Interviewer: The target is an alpha/beta fold hydrolase from Actinomycetospora.
Target sequence: MLAHSRSGNGEPLILVHGITHRRQGWDTVTPYLEPEHEVIAVDLPGHGESQDVAADFDGSISYLVDAVEELARDLGLERWHVAGNSLGGLIALELAARGGVSSATALSPGGFWSPVGRLWARTVLGGASALLKRMSPEQLDRALASSAGRAALTGLIVAHPGRQDPAVLAADLQGLARPRDGFATMLAALDRWTVPRRSDVPTMVAWGNRDYLLPRAQIRRLRTVLPDAHVVVLPGCGHIPMADDPALVAEVILGNARLARR
Starting nanobody sequence: QVQLQESGGGLVQAGGSLRLSCAASGSTDLITWMGWYRQAPGKEREFVAGIRPVGIINYADSVKGRFTISRDNDTVYLQMNSLKPEDTAVYYCAARRLLFEDEWERYRYWGQGTQVTVSS

In silico complex, binder last:
């Protein structure tokens, strides 16, 4: 069973992090959701406190989507909502396409890139990992202690590095600094990622206007593939909008989930 | 797309209370902020109070401790206690909605206003 946190009351809502991240990336958002939902933040295979990916893992999205569905089944969830960021955003959209969820919210989802955009994402993630691997924990802590260091290390993924808690950033960066089995396989597999073409449930895509990992120009390709999705731009947010404006992220998720009840 | 209807204004003696209501209708999903402004004769419209769906509240300094904003779904309320003659104004409900990608600029909606008159 995937590692997860549960809190709150109401319709179940599963929150899915992006590549190299962890379920605690939702900690700032979760309190806003708890009055209306049973909030379930998960660690994907190969992330956080969950088990490593299978030895034959090929980087497929369907493997990760299957793992989230299995968790939902093991928890006895019949009707549940999903929200995800980046890789987790694509997983949320794939879950919606399978028809098992009541609504899906995707925050800057992966997979809607051009070949150049894909190469850019791979290069930034791989490069960040290579850099962070060279840093001792003490060096990382010192770099993150200053506003300039936070901007240098995280400016492509958060819009407001100076406002971030250095200790939280240090913990969040561990997935890149000490990557687990499956990370290199996922990066190599970006070429083979597919995206869903339809959803019959309320589907919201929200994109930070300061996302420099997956630039919001990718919305154009997304609108071609998923014309029925609602698409909004998140002002002042980067690639991880949960870090930049958690209240706005919660408002988007809640708003979309309420459409499913109508 | 969003229509705002105020109610609850009127005439009241200094020290009295009024409760304003504002009901939003139309495309109310993804309203991210509702609040109140006021405009006294010959003055600029000024912020009074605002509330976000997740419960974040702000007040103008001139009304803190006397006014209370609350929200129930798409209706916002302003409880005004210990009213003073200088609170006399037209009170406007306002709302902001999350922008769609092709409507980048923040979009704000206004009610028609309700008169509050505080006599001494």
């Amino acid at each position: 069973m995937l590692a997860h946190s549960r809190s709150g009351n109401g319709e179940p809502l599963i929150l899915v992090h992006g590549i190299t991240h962890r379920r605690q990336g939702w900690d700032t958002v979760t309190p806003y959701l708890e009055p209306e939902h049973e909030v379930i933040a998960v660690d994907l295979p190969g992330h956080g406190e969950s088990q490593d990916v299978a030895a034959d893992f090929d980087g497929s999205i369907s493997y990760l989507v299957d793992a989230v569905e299995e968790l939902a089944r093991d928890l006895g969830l019949e009707r549940w909502h999903v929200a995800g960021n980046s890789l987790g955003g694509l997983i949320a959209l794939e879950l919606a396409a399978r028809g098992g969820v009541s609504s899906a919210t995707a925050l800057s989802p992966g997979g809607f890139w051009s070949p150049v955009g894909r190469l850019w994402a791979r290069t930034v993630l791989g490069g960040a990992s290579a850099l962070l691997k060279r840093m001792s924990p003490e060096q990382l802590d010192r770099a993150l202690a200053s506003s300039a260091g936070r901007a240098a290390l995280t400016g492509l993924i958060v819009a407001h590095p100076g406002r971030q808690d250095p200790a939280v950033l240090a913990a969040d960066l561990q997935g890149l600094a000490r990557p687990r089995d499956g990370f290199a396989t996922m990066l190599a597999a970006l070429d083979r990622w597919t995206v869903p073409r339809r959803s019959d449930v309320p589907t919201m895509v929200a994109w930070g206007n300061r996302d420099y990992l997956l630039p919001r120009a990718q919305i154009r390709r997304l609108r071609t593939v998923l014309p029925d999705a609602h698409v909004v731009v998140l002002p002042g947010c980067g690639h991880i909008p949960m870090a930049d404006d958690p209240a706005l992220v919660a408002e988007v998720i809640l708003g979309n989930a309420r459409l499913a009840r109508r | 797309q969003v229509q705002l209807q105020e109610s609850g204004g009127g005439l009241v003696q200094a020290g009295g209370s009024l409760r304003l209501s504002c009901a939003a209708s139309g495309s109310t999903d993804l309203i991210t902020w509702m609040g109140w402004y006021r405009q006294a004769p010959g003055k600029e419209r000024e912020f009074v109070a605002g509330i976000r769906p997740v419960g974040i509240i702000n007040y103008a300094d001139s009304v803190k401790g006397r006014f209370t904003i609350s929200r129930d779904n798409d209706t916002v309320y302003l409880q005004m206690n210990s009213l003073k003659p200088e609170d006399t104004a037209v009170y406007y409900c306002a709302a902001r909605r999350l922008l769609f990608e092709d409507e980048w600029e923040r979009y704000r909606y206004w009610g028609q206003g309700t008169q509050v008159t505080v006599s001494s």
Everything said here about structure and binding is inferred by computation; none of it has been observed in an experiment.

Interviewer: The first mutant is W33A/P53S/W104T. What are those residues doing beforehand?

Designer: Counting sequentially along the nanobody chain, W33 is in CDR1, the first binding loop, and has no steady target contact. P53, in CDR2, rests against the target's E251, and W104, in CDR3, only grazes target P235. With all three changes, predicted affinity increases sharply, so this mutant becomes the current lead. A33 still touches nothing steadily, while S53 and T104 make only light contacts. Elsewhere, L30 reaches target L259, T32 meets E251 and I56 meets Y32, though L98 loses V232. Removing two bulky tryptophans may let the loops settle closer, but the three changes can't be separated.

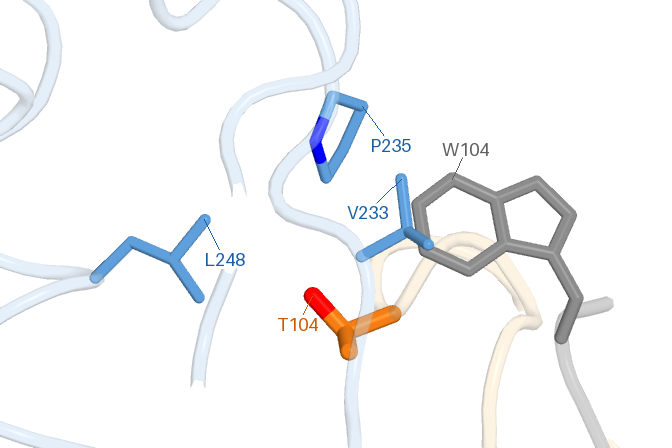
Close-up of W104T, with the old side chain in gray, the new one in orange and target residues V233, P235 and L248 in blue. The close-ups each come from a single predicted structure, whose polar contacts are dashed; the text counts only contacts that most of the models share.

Interviewer: Next is T32I/R96E/E103S. What is at stake?

Designer: T32 lies against the target's E251, R96 in CDR3 forms a salt bridge with that same glutamate, and E103 hydrogen-bonds to target N209. The mutant is predicted to be tolerated, with no real change, and the current lead stays. I32 keeps its place against E251, whereas E96 and S103 hold nothing steadily. E96 puts a negative charge where a positive one paired with E251, yet the prediction hardly moves, so that salt bridge seems dispensable here.

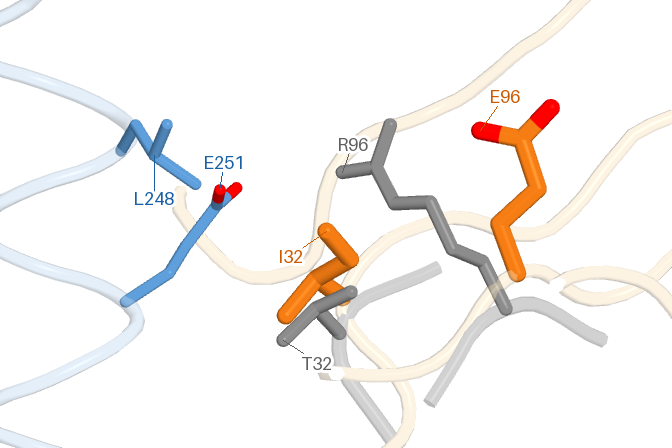
Close-up of T32I and R96E, with target residues L248 and E251.

Interviewer: Then R52Y/F100Y, one change in CDR2 and one in CDR3?

Designer: R52 forms a salt bridge with target E251, and F100 stacks against target H230. This mutant scores far below the current lead in the predictions, so it is dropped. The modelled binder shifts on the surface. Y52 has only a faint contact with E251, while Y100 gains a hydrogen bond to H230 and also touches V231. The likelier culprit is the lost positive charge at 52, though this pair alone can't prove it.

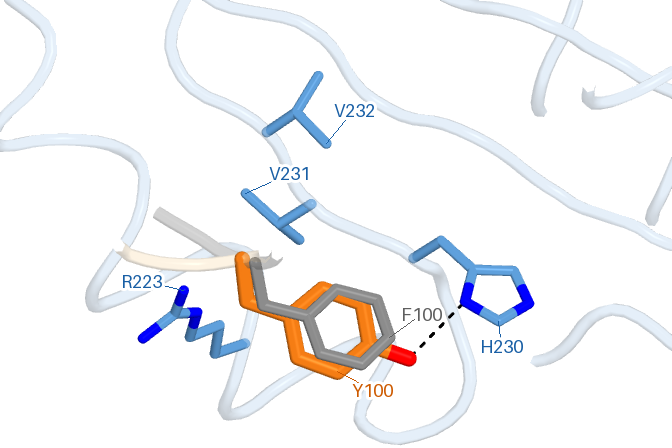
Close-up of F100Y, with target residues R223, H230, V231 and V232.

Interviewer: What about L30I/R52L/R96M?

Designer: L30 sits against the target's G255 and L259, while R52 and R96 both form salt bridges with E251. Together the changes are predicted to be severely damaging, and the current lead stands. The model finds no binding position it can trust, so there are no new contacts to read. Two positive charges facing E251 are gone, which probably matters, but the three effects remain mixed.

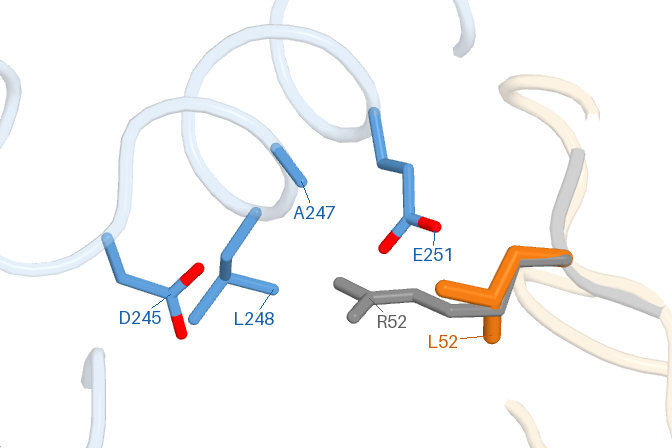
Close-up of R52L, with target residues D245, A247, L248 and E251.

Interviewer: R97L/Y107N alters two CDR3 residues. Do they touch the target?

Designer: Neither has a steady target contact. Even so, predicted affinity increases plainly, and the mutant takes over as the current lead. L97 and N107 don't touch the target either. The gains are elsewhere: D29 forms a salt bridge with target R262, L98 returns to V232, and the backbone of L99 hydrogen-bonds to the backbone of V233. The effect is presumably indirect, perhaps through the loop's shape, and can't be assigned to either change.

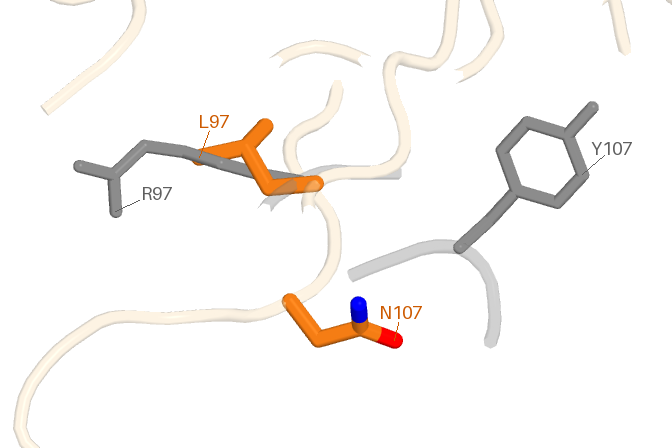
Close-up of R97L and Y107N, with no target residue close enough to be drawn.

Interviewer: Now a single change, L98Q?

Designer: L98, in CDR3, nestles against the target's M204, V232 and V252. Swapping it for glutamine is expected to hurt badly, and the current lead stays. Q98's side chain hydrogen-bonds to the backbone of E251, but the contacts with those three nonpolar residues disappear. A polar side chain is probably a poor match for this greasy patch, and one hydrogen bond doesn't make up for it.

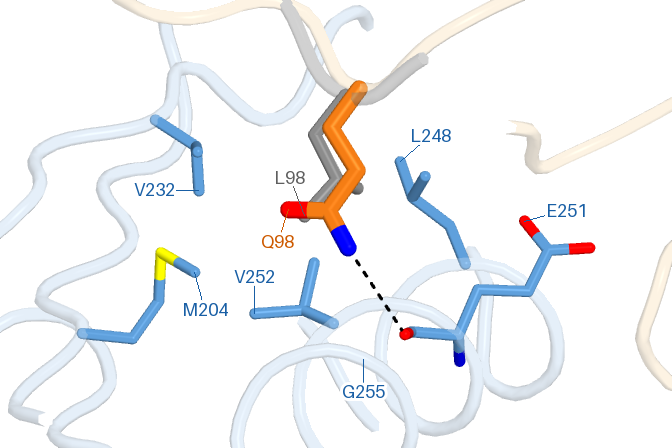
Close-up of L98Q, with target residues M204, V232, L248, E251, V252 and G255.

Interviewer: And L98Y, at the same position?

Designer: The starting contacts are the same: M204, V232 and V252. Tyrosine, too, scores far below the current lead in the predictions and isn't kept. Y98 turns to target L248 instead. R52 gains contact with E251, but D29 loses R258, R96 loses its salt bridge with E251, and L99 loses its backbone hydrogen bond to V233. The larger ring probably doesn't fit the space leucine fills, disturbing its neighbors.

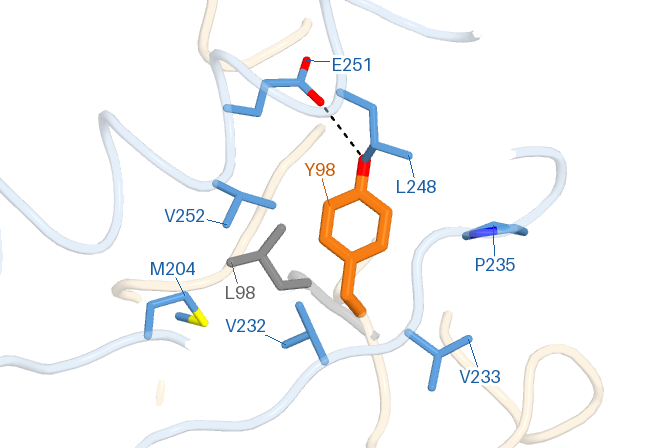
Close-up of L98Y, with target residues M204, V232, V233, P235, L248, E251 and V252.

Interviewer: R52I changes only the CDR2 arginine. How does it fare?

Designer: R52 holds its salt bridge with target E251. Predicted affinity decreases steeply with isoleucine, so the current lead is unchanged. No reliable pose emerges, and no contacts can be described. Because nothing else differs, this mutant does isolate the position: an uncharged side chain can't pair with E251, the likely reason for the loss.

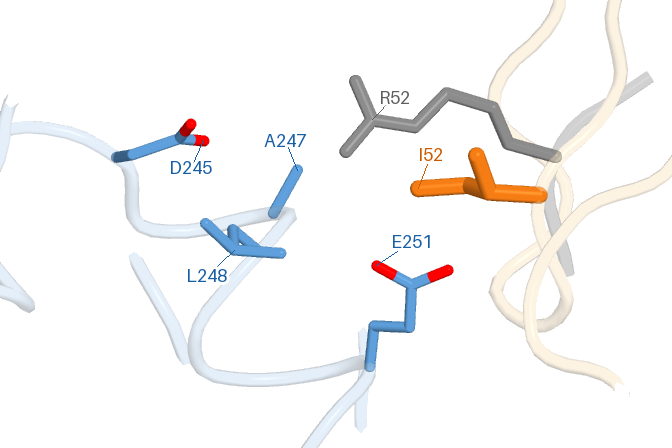
Close-up of R52I, with target residues D245, A247, L248 and E251.

Interviewer: Does a polar replacement behave differently? The mutant is R52Q/S53D.

Designer: R52 has the E251 salt bridge, and S53 beside it lightly touches target E251 and R258. The pair is predicted to be strongly damaging, and the current lead remains. Again the model can't place the binder with confidence. Glutamine is polar but carries no charge, so it can't restore the salt bridge. D53 may add to the harm, since it brings a negative charge near E251, but its share is unknown.

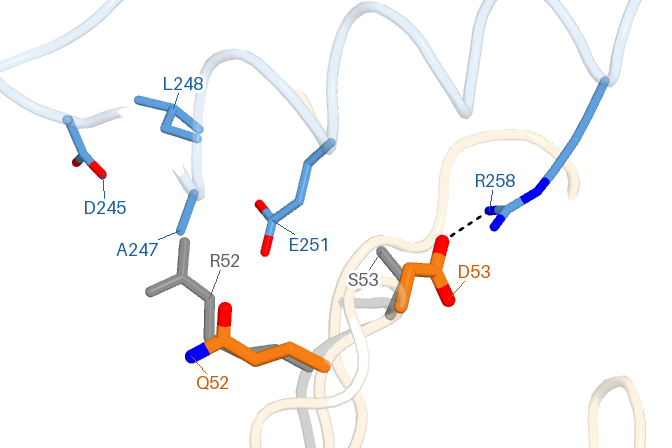
Close-up of R52Q and S53D, with target residues D245, A247, L248, E251 and R258.

Interviewer: F100W swaps one aromatic residue for another. What happens?

Designer: F100 lies against the target's H230 and V232. Tryptophan is expected to hurt a great deal, so phenylalanine stays in the current lead. W100 keeps both contacts and adds V231, while L30 loses L259. The contacts around 100 don't explain so large a drop; tryptophan's extra bulk may strain the fit.

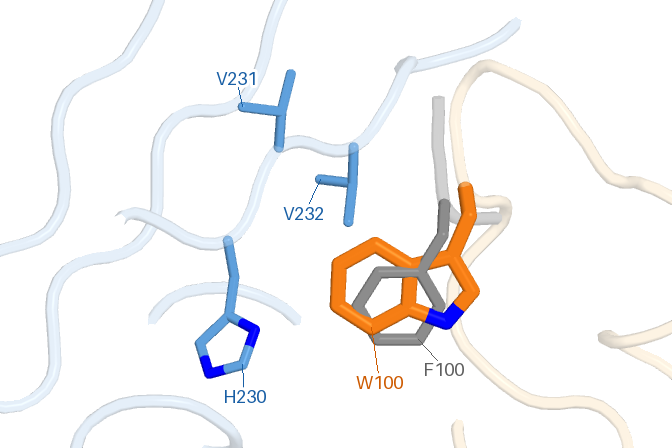
Close-up of F100W, with target residues H230, V231 and V232.

Interviewer: Next, three CDR3 changes, L99K/D102G/E105K?

Designer: L99's backbone hydrogen-bonds to the backbone of target V233, D102 sits against target R223, and E105 has no steady contact. The mutant scores about level with the current lead in the predictions and doesn't replace it. K99 only skims V231 and V232, and neither G102 nor K105 holds on to anything. F100 gains M204, but R96 loses its salt bridge with E251, L98 loses V232 and E101 loses I219. Why these losses cost so little isn't clear from the contacts.

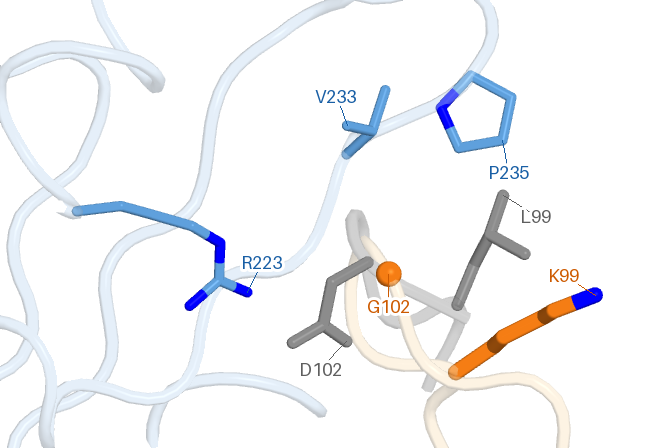
Close-up of L99K and D102G, with target residues R223, V233 and P235.

Interviewer: T28F/S53D brings back aspartate at 53, this time with R52 intact?

Designer: Yes. T28, in CDR1, brushes target R262, and S53 lightly touches E251 and R258. The pair is predicted to be highly damaging, and the current lead holds. D53 actually gains a salt bridge with R258 and lies against E251, while F28 holds nothing. D29 loses R258, L99 its backbone hydrogen bond to V233, and E101 its contact with I219. Aspartate's negative charge beside E251 may offset its new salt bridge, but T28F could be to blame as well.

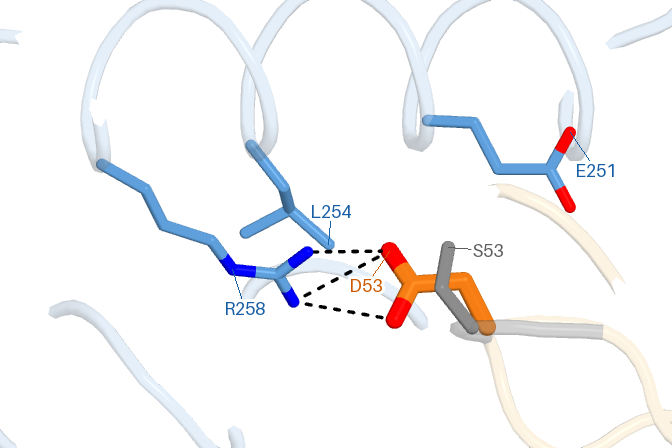
Close-up of S53D, with target residues E251, L254 and R258.

Interviewer: What about L98I/L99Y/D102G?

Designer: L98 covers the target's M204, V232 and V252, L99 has its backbone hydrogen bond to V233, and D102 meets R223. This mutant is predicted to bind far worse, and the current lead stays. I98 keeps only V232, Y99 has just loose contacts with V231, V232 and V233, and G102 has none. E101 also loses a salt bridge with R223. D102G was tolerated in an earlier mutant, so suspicion falls on L98I or L99Y, without deciding between them.

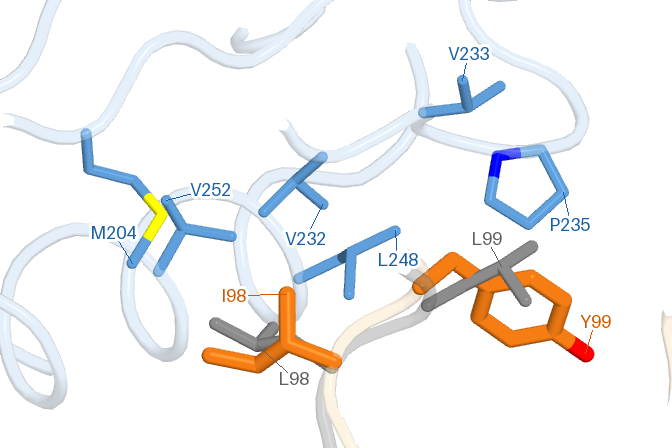
Close-up of L98I and L99Y, with target residues M204, V232, V233, P235, L248 and V252.

Interviewer: V54Y/F100E changes CDR2 and CDR3 together. What does each residue hold?

Designer: V54 is tucked among the target's Y32, A247, A250 and E251, and F100 lies against H230 and V232. Predicted affinity decreases heavily, so the current lead is kept. The model offers no dependable pose. Glutamate is charged where a nonpolar ring met V232, and tyrosine is much larger than valine; either could be responsible.

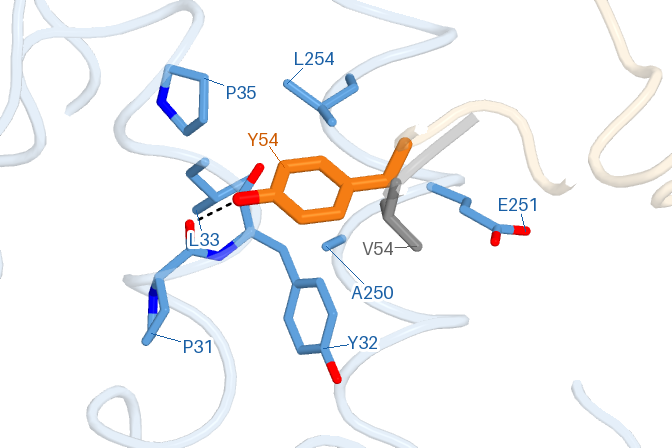
Close-up of V54Y, with target residues P31, Y32, L33, P35, A250, E251 and L254.

Interviewer: And L99M by itself?

Designer: L99's steady link is the backbone hydrogen bond to target V233. Methionine is predicted to be tolerated, with essentially no change, and the current lead stays. M99 keeps that bond and adds contact with target P235. A similar nonpolar side chain leaves the backbone link intact, which probably explains the neutral result.

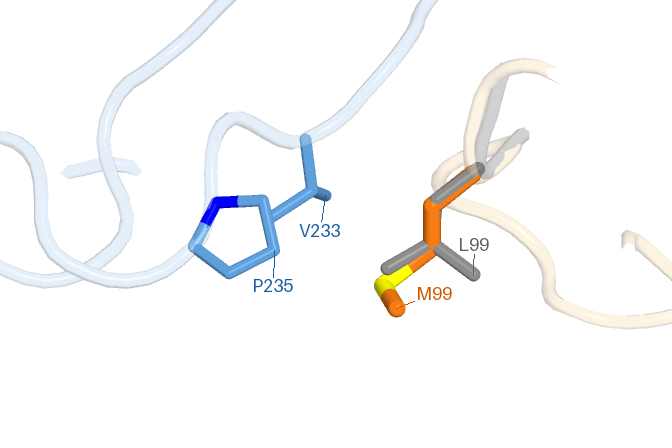
Close-up of L99M, with target residues V233 and P235.

Interviewer: L98P returns to position 98. What does proline do?

Designer: The leucine it replaces touches the target's M204, V232 and V252. Proline is predicted to be advantageous, by a plain margin, and this mutant becomes the current lead. P98 keeps only V232; R52 gains contact with E251, and F100 loses H230. Contact counts alone don't account for the gain. Proline is nonpolar and rigid, so it may help hold the loop in a favorable shape.

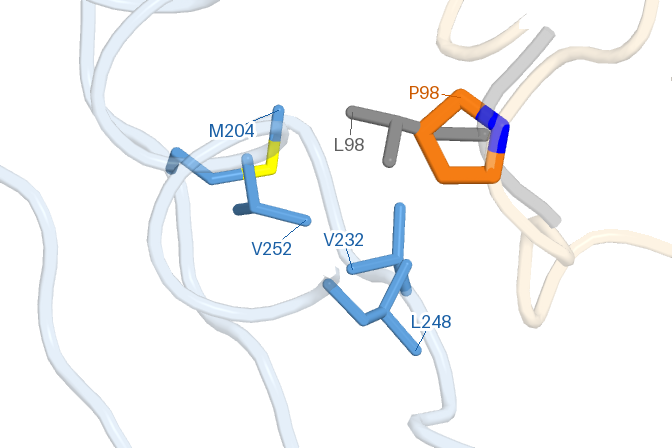
Close-up of L98P, with target residues M204, V232, L248 and V252.

Interviewer: I56L/F100Y, then: what changes at the interface?

Designer: I56, in CDR2, rests against target Y32, and F100 against V232. The mutant scores about the same as the current lead in the predictions, so it isn't carried forward. L56 keeps Y32, and Y100 keeps V232 while adding contact and a hydrogen bond with H230. Both replacements resemble the originals, which may be why little changes.

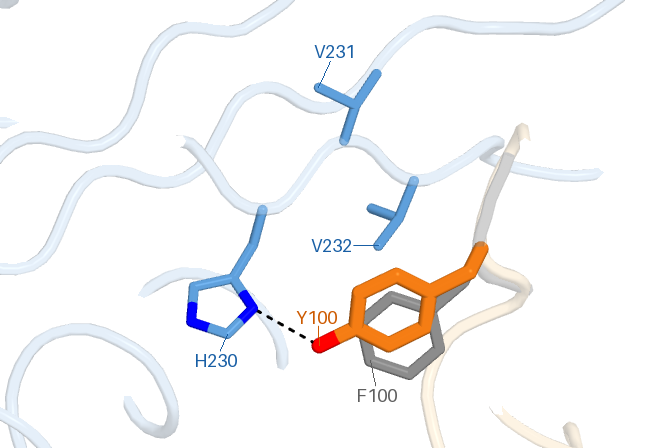
Close-up of F100Y, with target residues H230, V231 and V232.

Interviewer: Which design finishes best?

Designer: The L98P mutant, which carries W33A, P53S, W104T, R97L, Y107N and L98P. It is predicted to bind far better than the starting nanobody.
Final sequence: QVQLQESGGGLVQAGGSLRLSCAASGSTDLITAMGWYRQAPGKEREFVAGIRSVGIINYADSVKGRFTISRDNDTVYLQMNSLKPEDTAVYYCAARLPLFEDETERNRYWGQGTQVTVSS

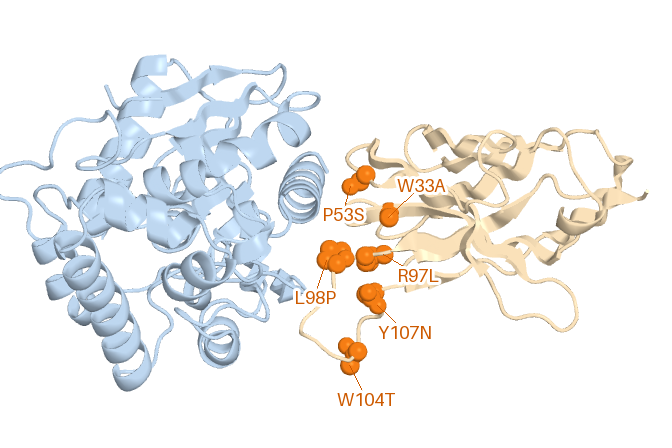
The whole final complex, with the target in pale blue, the binder in pale orange and the side chains that differ from the start as orange spheres.

Interviewer: So what does this target want from a binder?

Designer: Above all, the predictions favor arginine at 52, facing the target's E251. Isoleucine alone is damaging there, and tyrosine, leucine and glutamine all appear in failing combinations. Lysine is untested.

At 98, by V232, they favor compact, nonpolar proline. Glutamine and tyrosine each hurt on their own; isoleucine fails only in company, so its case stays open.

Position 100 suits phenylalanine against V232. Tyrosine is tolerated alongside I56L, but tryptophan is damaging, so aromaticity alone isn't enough. At 99, leucine or methionine preserves the backbone bond to V233.

Around these, D29 pairs with the target's R258 and R262, E101 pairs with R223, and L30, V54 and I56 supply nonpolar contact. Keeping them is sensible, though no mutant tests D29 or E101 directly. R96 looks more replaceable.

What to avoid is losing the charge at 52, or putting polarity or bulk at 98. Aspartate at 53 is a risk, not a settled fault, because it never appears alone. And residues without target contact still deserve attention: the changes at 33, 97 and 107 all arrive in mutants predicted to improve binding.